# Designing a minibinder against a YlbF family regulator

This site poses a problem of mixed chemistry. Its helices present aromatic and aliphatic side chains among several acidic ones, with a polar loop alongside, so a binder has to cover greasy surface while accommodating nearby charge. The target is a YlbF family regulator from Anaerostipes sp. 992a, and the binder is a helical minibinder of 89 residues.

Target sequence: MTHRLIDSIKQSDYYRDYQECLKALKKKKDVYERFNQFRRQYYALTKDGQENFSEIEKLQQEYHALLVDTDVVEFMDAEDKVCAVMKDMYDTIAEGLEFDMDFMEG

Starting binder: MSEREEALRDIQESLDEYAAQQEGDPRALVHLLAMELRRLLAKHRDVYDEAAAAALRREVRGKLQEYRGDPEAYVAFIKRKVRELLASS

A model of the two together, with the target as the first chain:
Amino acid sequence: MTHRLIDSIKQSDYYRDYQECLKALKKKKDVYERFNQFRRQYYALTKDGQENFSEIEKLQQEYHALLVDTDVVEFMDAEDKVCAVMKDMYDTIAEGLEFDMDFMEG
Amino acid sequence: MSEREEALRDIQESLDEYAAQQEGDPRALVHLLAMELRRLLAKHRDVYDEAAAAALRREVRGKLQEYRGDPEAYVAFIKRKVRELLASS
């Protein structure tokens, strides 16, 4: 069951586009490395809810030229599309499952 | 003016200024605006419920595809959602 869903996603236009955008980004090795540096730093600043707005501002300013690079924008856009579809599928599955809650009603 | 009203004004004005200062690909600006909102919410963390702000951030990020390439409409959407966040009791 799960493998068939994964195969279906891998055959989709949005996943193919994501992979093509990733490949294009990787051809620009310096851009790809800087983008990964940005993502690691941004994640570290934001993961625990303890973000300092001044540090976020500095990071955004430092990486601004990168974040407007066409290949980076195309990749972020394509990645967001995959994430949006995955979120929608997760929500649909969660809504469709009926859990036995009889122990809660007792 | 209350702390919430001051925060609302600061966030909305800052988003307008941020958008006005950016040039180039409107798709880039949409992504940058989502990141800028996170910074501005961190600046004003004392005036709202953190769970509500997290829900707002998720909603704003979840609409990136809907507003793809349309930063003006995205700013208007974000400003409306922030007003709703800061108006709730």

All structures here are computer models, and every effect on binding is predicted from them rather than measured. Each variant is built on the baseline, the best design so far, and compared with it.

## 1. Arg45→Asp

Against the baseline, Arg45→Asp is predicted to leave a far poorer binder. The binder's Arg45, on helix 2, hydrogen-bonds to the backbone of target loop residues Gly49 and Glu51. Aspartate is shorter, cannot donate those bonds and brings negative charge toward Glu51, which may explain why no reliable complex emerges. Arg45 stays.

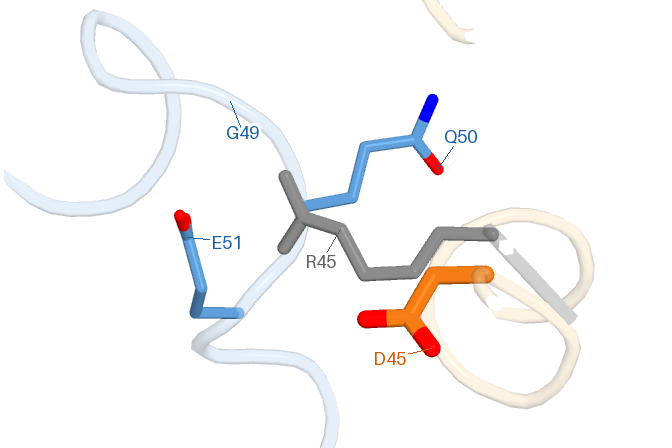
Arg45→Asp beside Gly49, Gln50 and Glu51, with the old side chain gray, the new one orange and target residues blue. These views use one predicted model apiece and draw its polar contacts as dashes; only those that persist from model to model count as bonds in the text.

## 2. Asp25→Glu and Gln65→Asn

If we introduce Asp25→Glu and Gln65→Asn, we can expect much looser binding. The binder's loop residue Asp25 only grazes target Val73, whereas Gln65, on helix 3, hydrogen-bonds to target Asp80 and the Asp77 backbone and rests against Asp80 and Lys81. A shorter amide might fall short of these partners, but the variant has no dependable placement and neither mutation is isolated. Both are dropped.

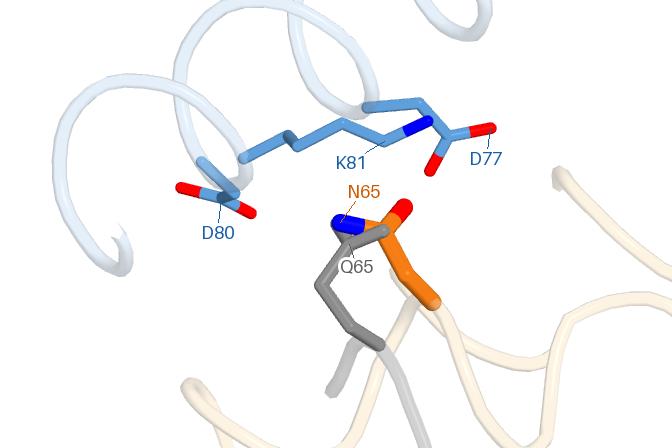
Gln65→Asn near target Asp77, Asp80 and Lys81.

## 3. Met35→Leu and Ala42→Arg

In this binder, Met35→Leu with Ala42→Arg sharply reduces predicted binding. On helix 2, Met35 lies against target Phe38 and Leu67, and Ala42 against target Phe53. Branched leucine may fit less well than flexible methionine, or arginine may crowd Phe53. The modelled binding mode is too uncertain to separate these possibilities, and neither mutation is kept.

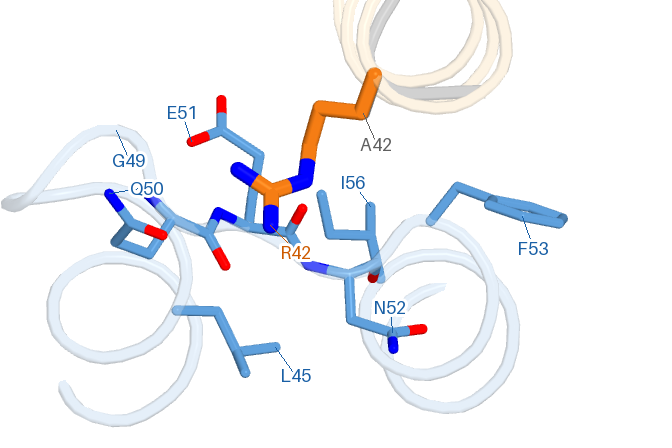
Ala42→Arg laid onto the earlier design's pose, near target Glu51, Phe53 and Ile56.

## 4. Arg27→Val and Ala28→Trp

If the binder takes on Arg27→Val and Ala28→Trp, its engagement with the target will likely be severely impaired. Early in helix 2, Arg27 forms a salt bridge with target Glu74, and Ala28 nestles against target Val68 and Val73. The pair removes a charge and adds a large ring where a methyl group sat. Either could account for the lack of a credible complex, and the baseline stands.

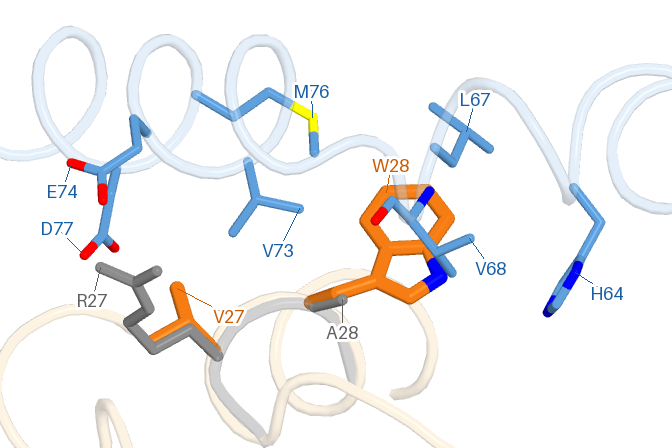
Arg27→Val and Ala28→Trp laid onto the earlier design's pose, near target Val68, Val73 and Glu74.

## 5. Asp25→His

Asp25→His likely makes the binder tighter than the baseline. Where aspartate only brushes target Val73, histidine settles against target Val68. A largely neutral ring plausibly suits this nonpolar patch better than a carboxylate, which is costly to strip of water. His25 enters the baseline.

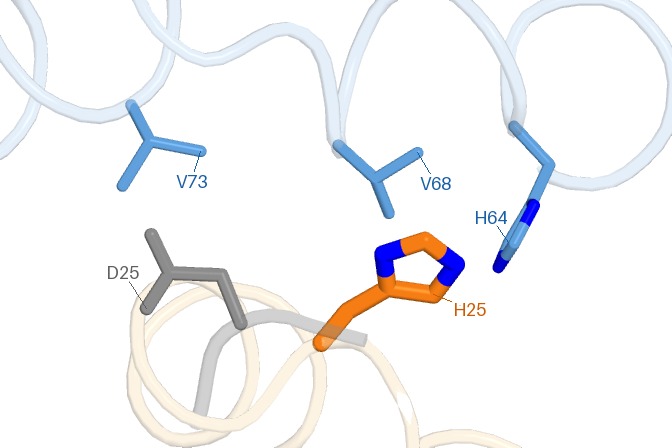
Asp25→His near target His64, Val68 and Val73.

## 6. His31→Asn

Against the target, His31→Asn makes for a far worse predicted binder. His31, on helix 2, leans on target Met76 and hydrogen-bonds to target Asp77. Asparagine can also donate a hydrogen bond, but it probably lacks the reach and flat surface to serve both partners. The variant finds no convincing position on the target, so His31 stays.

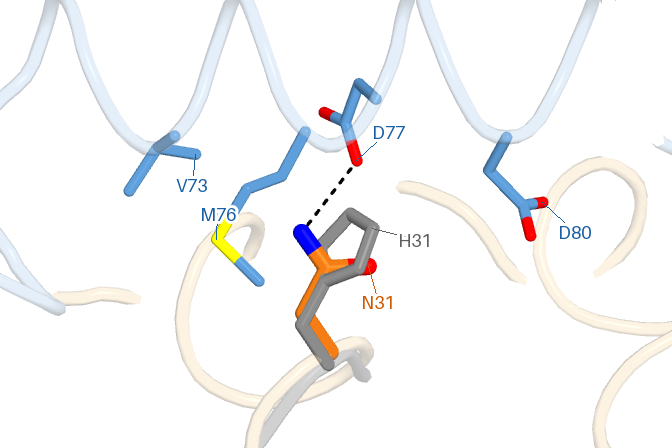
His31→Asn near target Val73, Met76, Asp77 and Asp80.

## 7. Arg61→Gln

Against the baseline, Arg61→Gln is predicted to leave a better binder. On helix 3, a salt bridge to target Asp80 becomes a neutral hydrogen bond to the same residue, and the binder's Met35 gains contact with target Tyr42. Exposed salt bridges often contribute little, so a smaller donor may suffice while letting the interface settle more closely. Gln61 is carried forward.

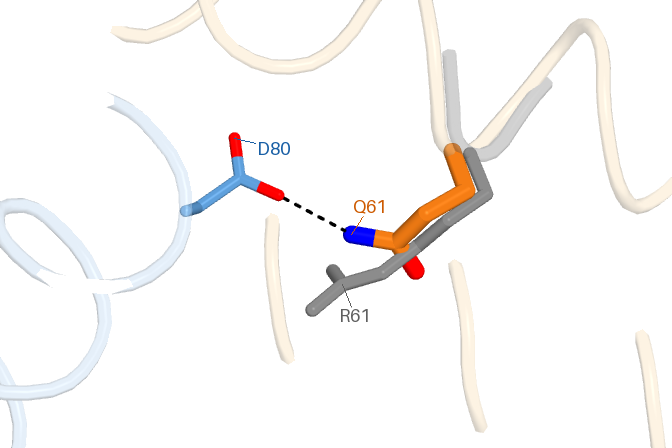
Arg61→Gln beside target Asp80.

## 8. His25→Asp

If we introduce His25→Asp, we can expect looser binding. The reversion trades packing on target Val68 for a glancing contact with Val73. Binder Ala42 gains contact with target Glu51, but binder Gln22 stops packing against His64, Arg27 loses a salt bridge to Asp77, and Glu36 loses its hydrogen bond to Gln60. This supports the view that the histidine helps seat the binder, and His25 remains.

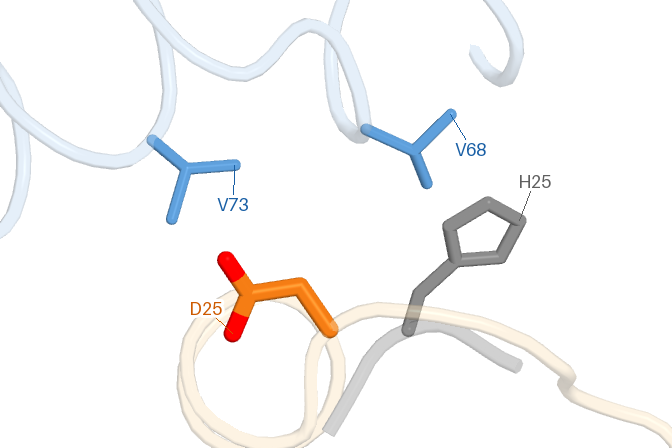
His25→Asp near target Val68 and Val73.

## 9. His31→Asn

In this binder, which now carries Gln61, His31→Asn greatly reduces predicted binding. The histidine here packs against both Met76 and Asp77 of the target while hydrogen-bonding to Asp77. Asparagine again yields no trustworthy complex, suggesting that a polar group alone cannot replace the ring. The baseline is unchanged.

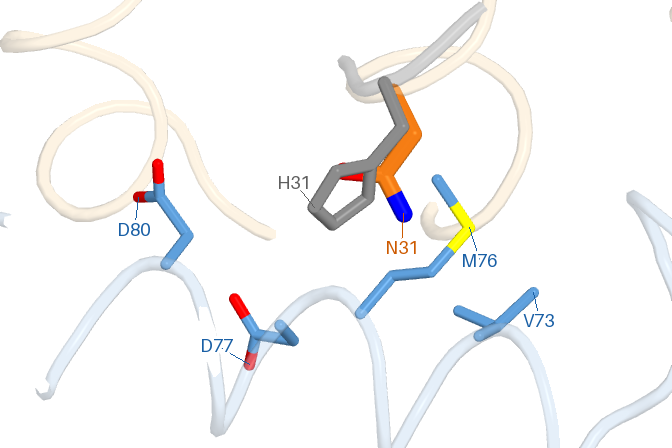
His31→Asn with target Met76, Asp77 and Asp80 nearby.

## 10. Met35→Phe

If the binder takes on Met35→Phe, its engagement will likely be strongly impaired. Phenylalanine keeps methionine's contacts with target Phe38, Tyr42 and Leu67 and adds Met76. Further along helix 2, binder Arg38 gains packing on Tyr42 but loses its packing and salt bridge with Glu51, while Arg45 rests on Glu51 without bonding to its backbone. The rigid ring may shift the helix enough to spoil its polar contacts with the target loop. Met35 stays.

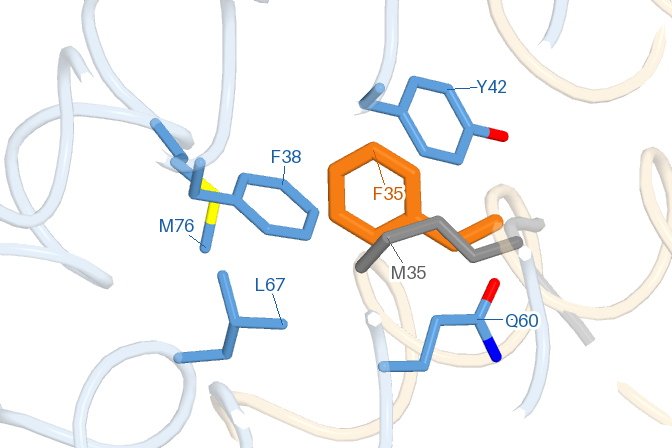
Met35→Phe among target Phe38, Tyr42, Leu67 and Met76.

## 11. Gln22→Asn and Ala34→Pro

Together, Gln22→Asn and Ala34→Pro likely make the binder tighter than the baseline. On helix 1, Asn22 keeps glutamine's hydrogen bond to target His64 but not its packing. Neither alanine nor proline at position 34 touches the target consistently, and binder Met35 loses contact with target Leu67. These contacts do not explain the gain, especially as proline usually strains a helix. Both mutations enter the baseline, with neither credited individually.

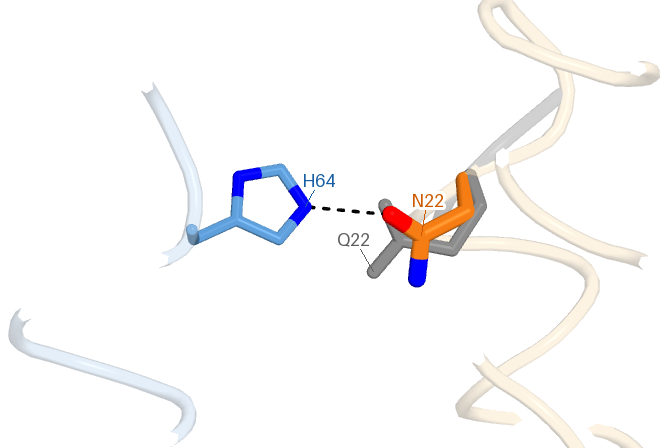
Gln22→Asn beside target His64.

## 12. Arg39→Glu

Against the target, Arg39→Glu makes for a much worse predicted binder. Arg39, on helix 2, stretches across target Phe53, Ile56 and Glu57, whereas glutamate touches only Ile56. The binder also loses Glu36's hydrogen bond to Gln60, Lys43's packing on Phe53 and Arg45's bond to the Gly49 backbone. Shorter reach and repulsion from Glu57 are plausible causes. Arg39 is retained.

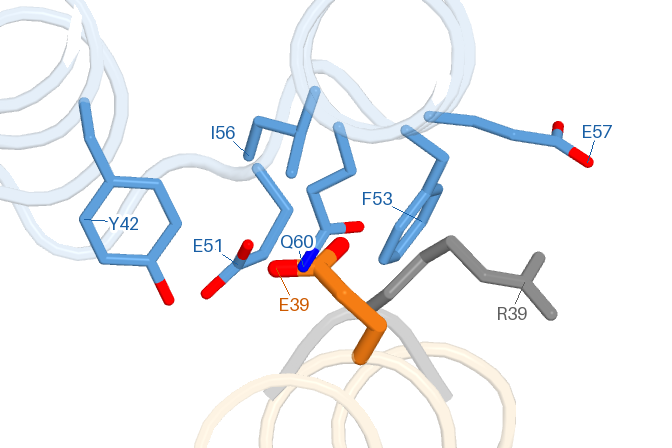
Arg39→Glu near target Phe53, Ile56, Glu57 and Gln60.

## 13. Leu64→Asn

Against the baseline, Leu64→Asn is predicted to leave binding about unchanged. This helix 3 residue switches from packing on target Asp80 to hydrogen-bonding with it. Binder His31 also gains a bond to Asp80, and Met35 reaches target Ile56 and Leu59. However, binder Gln65 loses its bonds to Asp80 and the Asp77 backbone, along with its packing on Lys81. Gains and losses appear to cancel, and Leu64 stays.

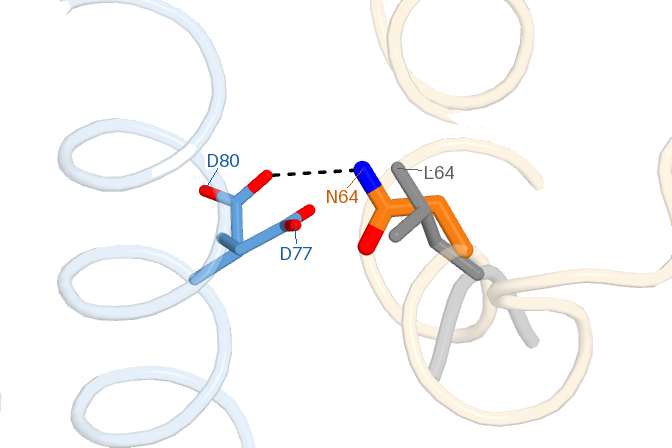
Leu64→Asn near target Asp77 and Asp80.

## 14. Leu32→Tyr

If we introduce Leu32→Tyr, we can expect far looser binding. Leu32, on helix 2, sits against target Leu67. Tyrosine keeps that contact, hydrogen-bonds to the Leu67 backbone and reaches Met76, while binder Arg39 gains a salt bridge to Glu57. Yet the binder's Glu36 and Arg45 lose their bonds to Gln60 and the Gly49 backbone, respectively. As at position 35, a bulky ring may add local contacts while displacing the helix. The mutation is dropped.

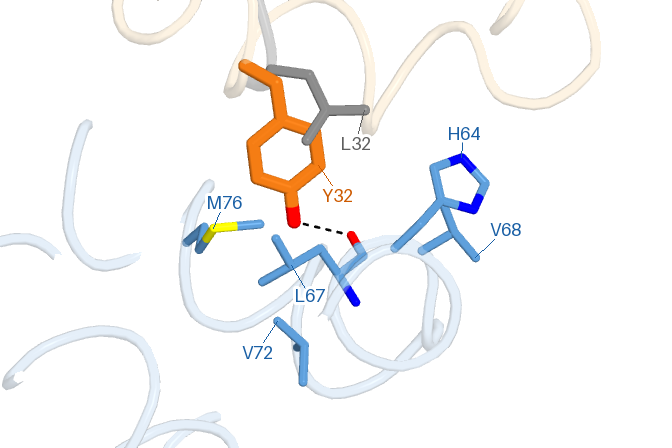
Leu32→Tyr near target His64, Leu67, Val68 and Met76.

## 15. Arg39→Asp

In this binder, Arg39→Asp markedly reduces predicted binding. Aspartate still touches target Phe53 and Ile56 but no longer Glu57. Binder His31 gains a bond to the Asp77 backbone, but Glu36 loses its bond to Gln60, Arg38 its salt bridge to Glu51, and Ala42 its contact with Phe53. Both acids fare badly here, which points to an unsuitable charge, insufficient length or both. Arg39 stays.

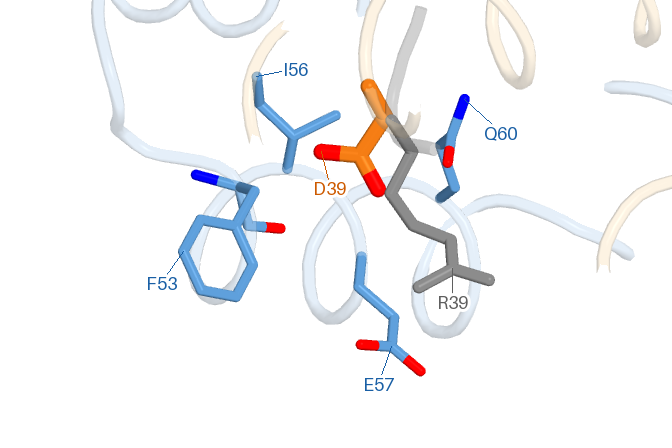
Arg39→Asp near target Phe53, Ile56, Glu57 and Gln60.

## 16. Arg68→Asn

If the binder takes on Arg68→Asn, its engagement will likely be roughly preserved. The helix 3 salt bridge to target Asp77 becomes a hydrogen bond, and binder Gln65 loses its bond to the Asp77 backbone. A neutral donor seems adequate here, but it offers no clear gain, so Arg68 remains.

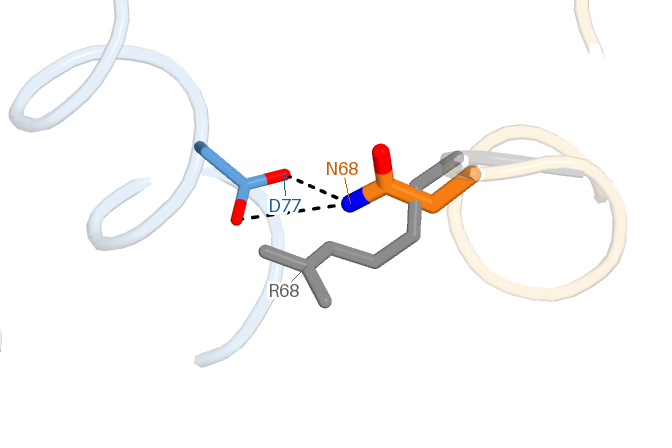
Arg68→Asn beside target Asp77.

## What this target wants from a binder

The best design is variant 11, which carries Gln22→Asn, Asp25→His, Ala34→Pro and Arg61→Gln. It has a confidently modelled interface and is predicted to bind far better than the starting design.

Final binder: MSEREEALRDIQESLDEYAAQNEGHPRALVHLLPMELRRLLAKHRDVYDEAAAAALRREVQGKLQEYRGDPEAYVAFIKRKVRELLASS

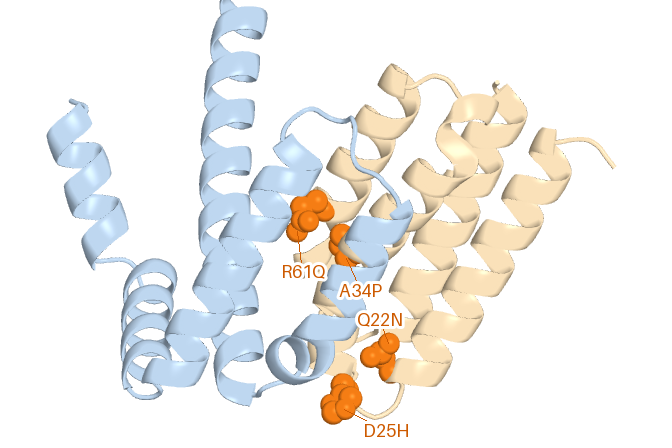
The final complex, with the target pale blue, the binder pale orange and the side chains that differ from the start as orange spheres.

The predictions favor an interface carried by binder helix 2. Its middle suits aliphatic side chains, with Leu32 against target Leu67 and Met35 against target Phe38, Tyr42 and Gln60. The aromatic replacements tried there fare much worse despite their extra local contacts. Histidine is favored over asparagine at binder position 31, where it both packs and hydrogen-bonds, and over aspartate at position 25, beside target Val68.

Toward the target's loop, the models favor long, basic side chains. Binder Arg39 covers Phe53, Ile56 and Glu57, Arg45 bonds to the loop backbone, and Arg38, never mutated, pairs with Glu51. Acids at positions 39 and 45 are best avoided. Binder Arg27, Ala28, Ala42 and Gln65 are prudent to keep, although they are altered only in paired mutations.

Helix 3 appears more tolerant where it faces target Asp77 and Asp80. Glutamine is favored over arginine at position 61, and asparagine is roughly neutral at 64 or 68. Overall, the predictions favor side chains that fit their own patch while preserving the polar contacts along the rest of helix 2.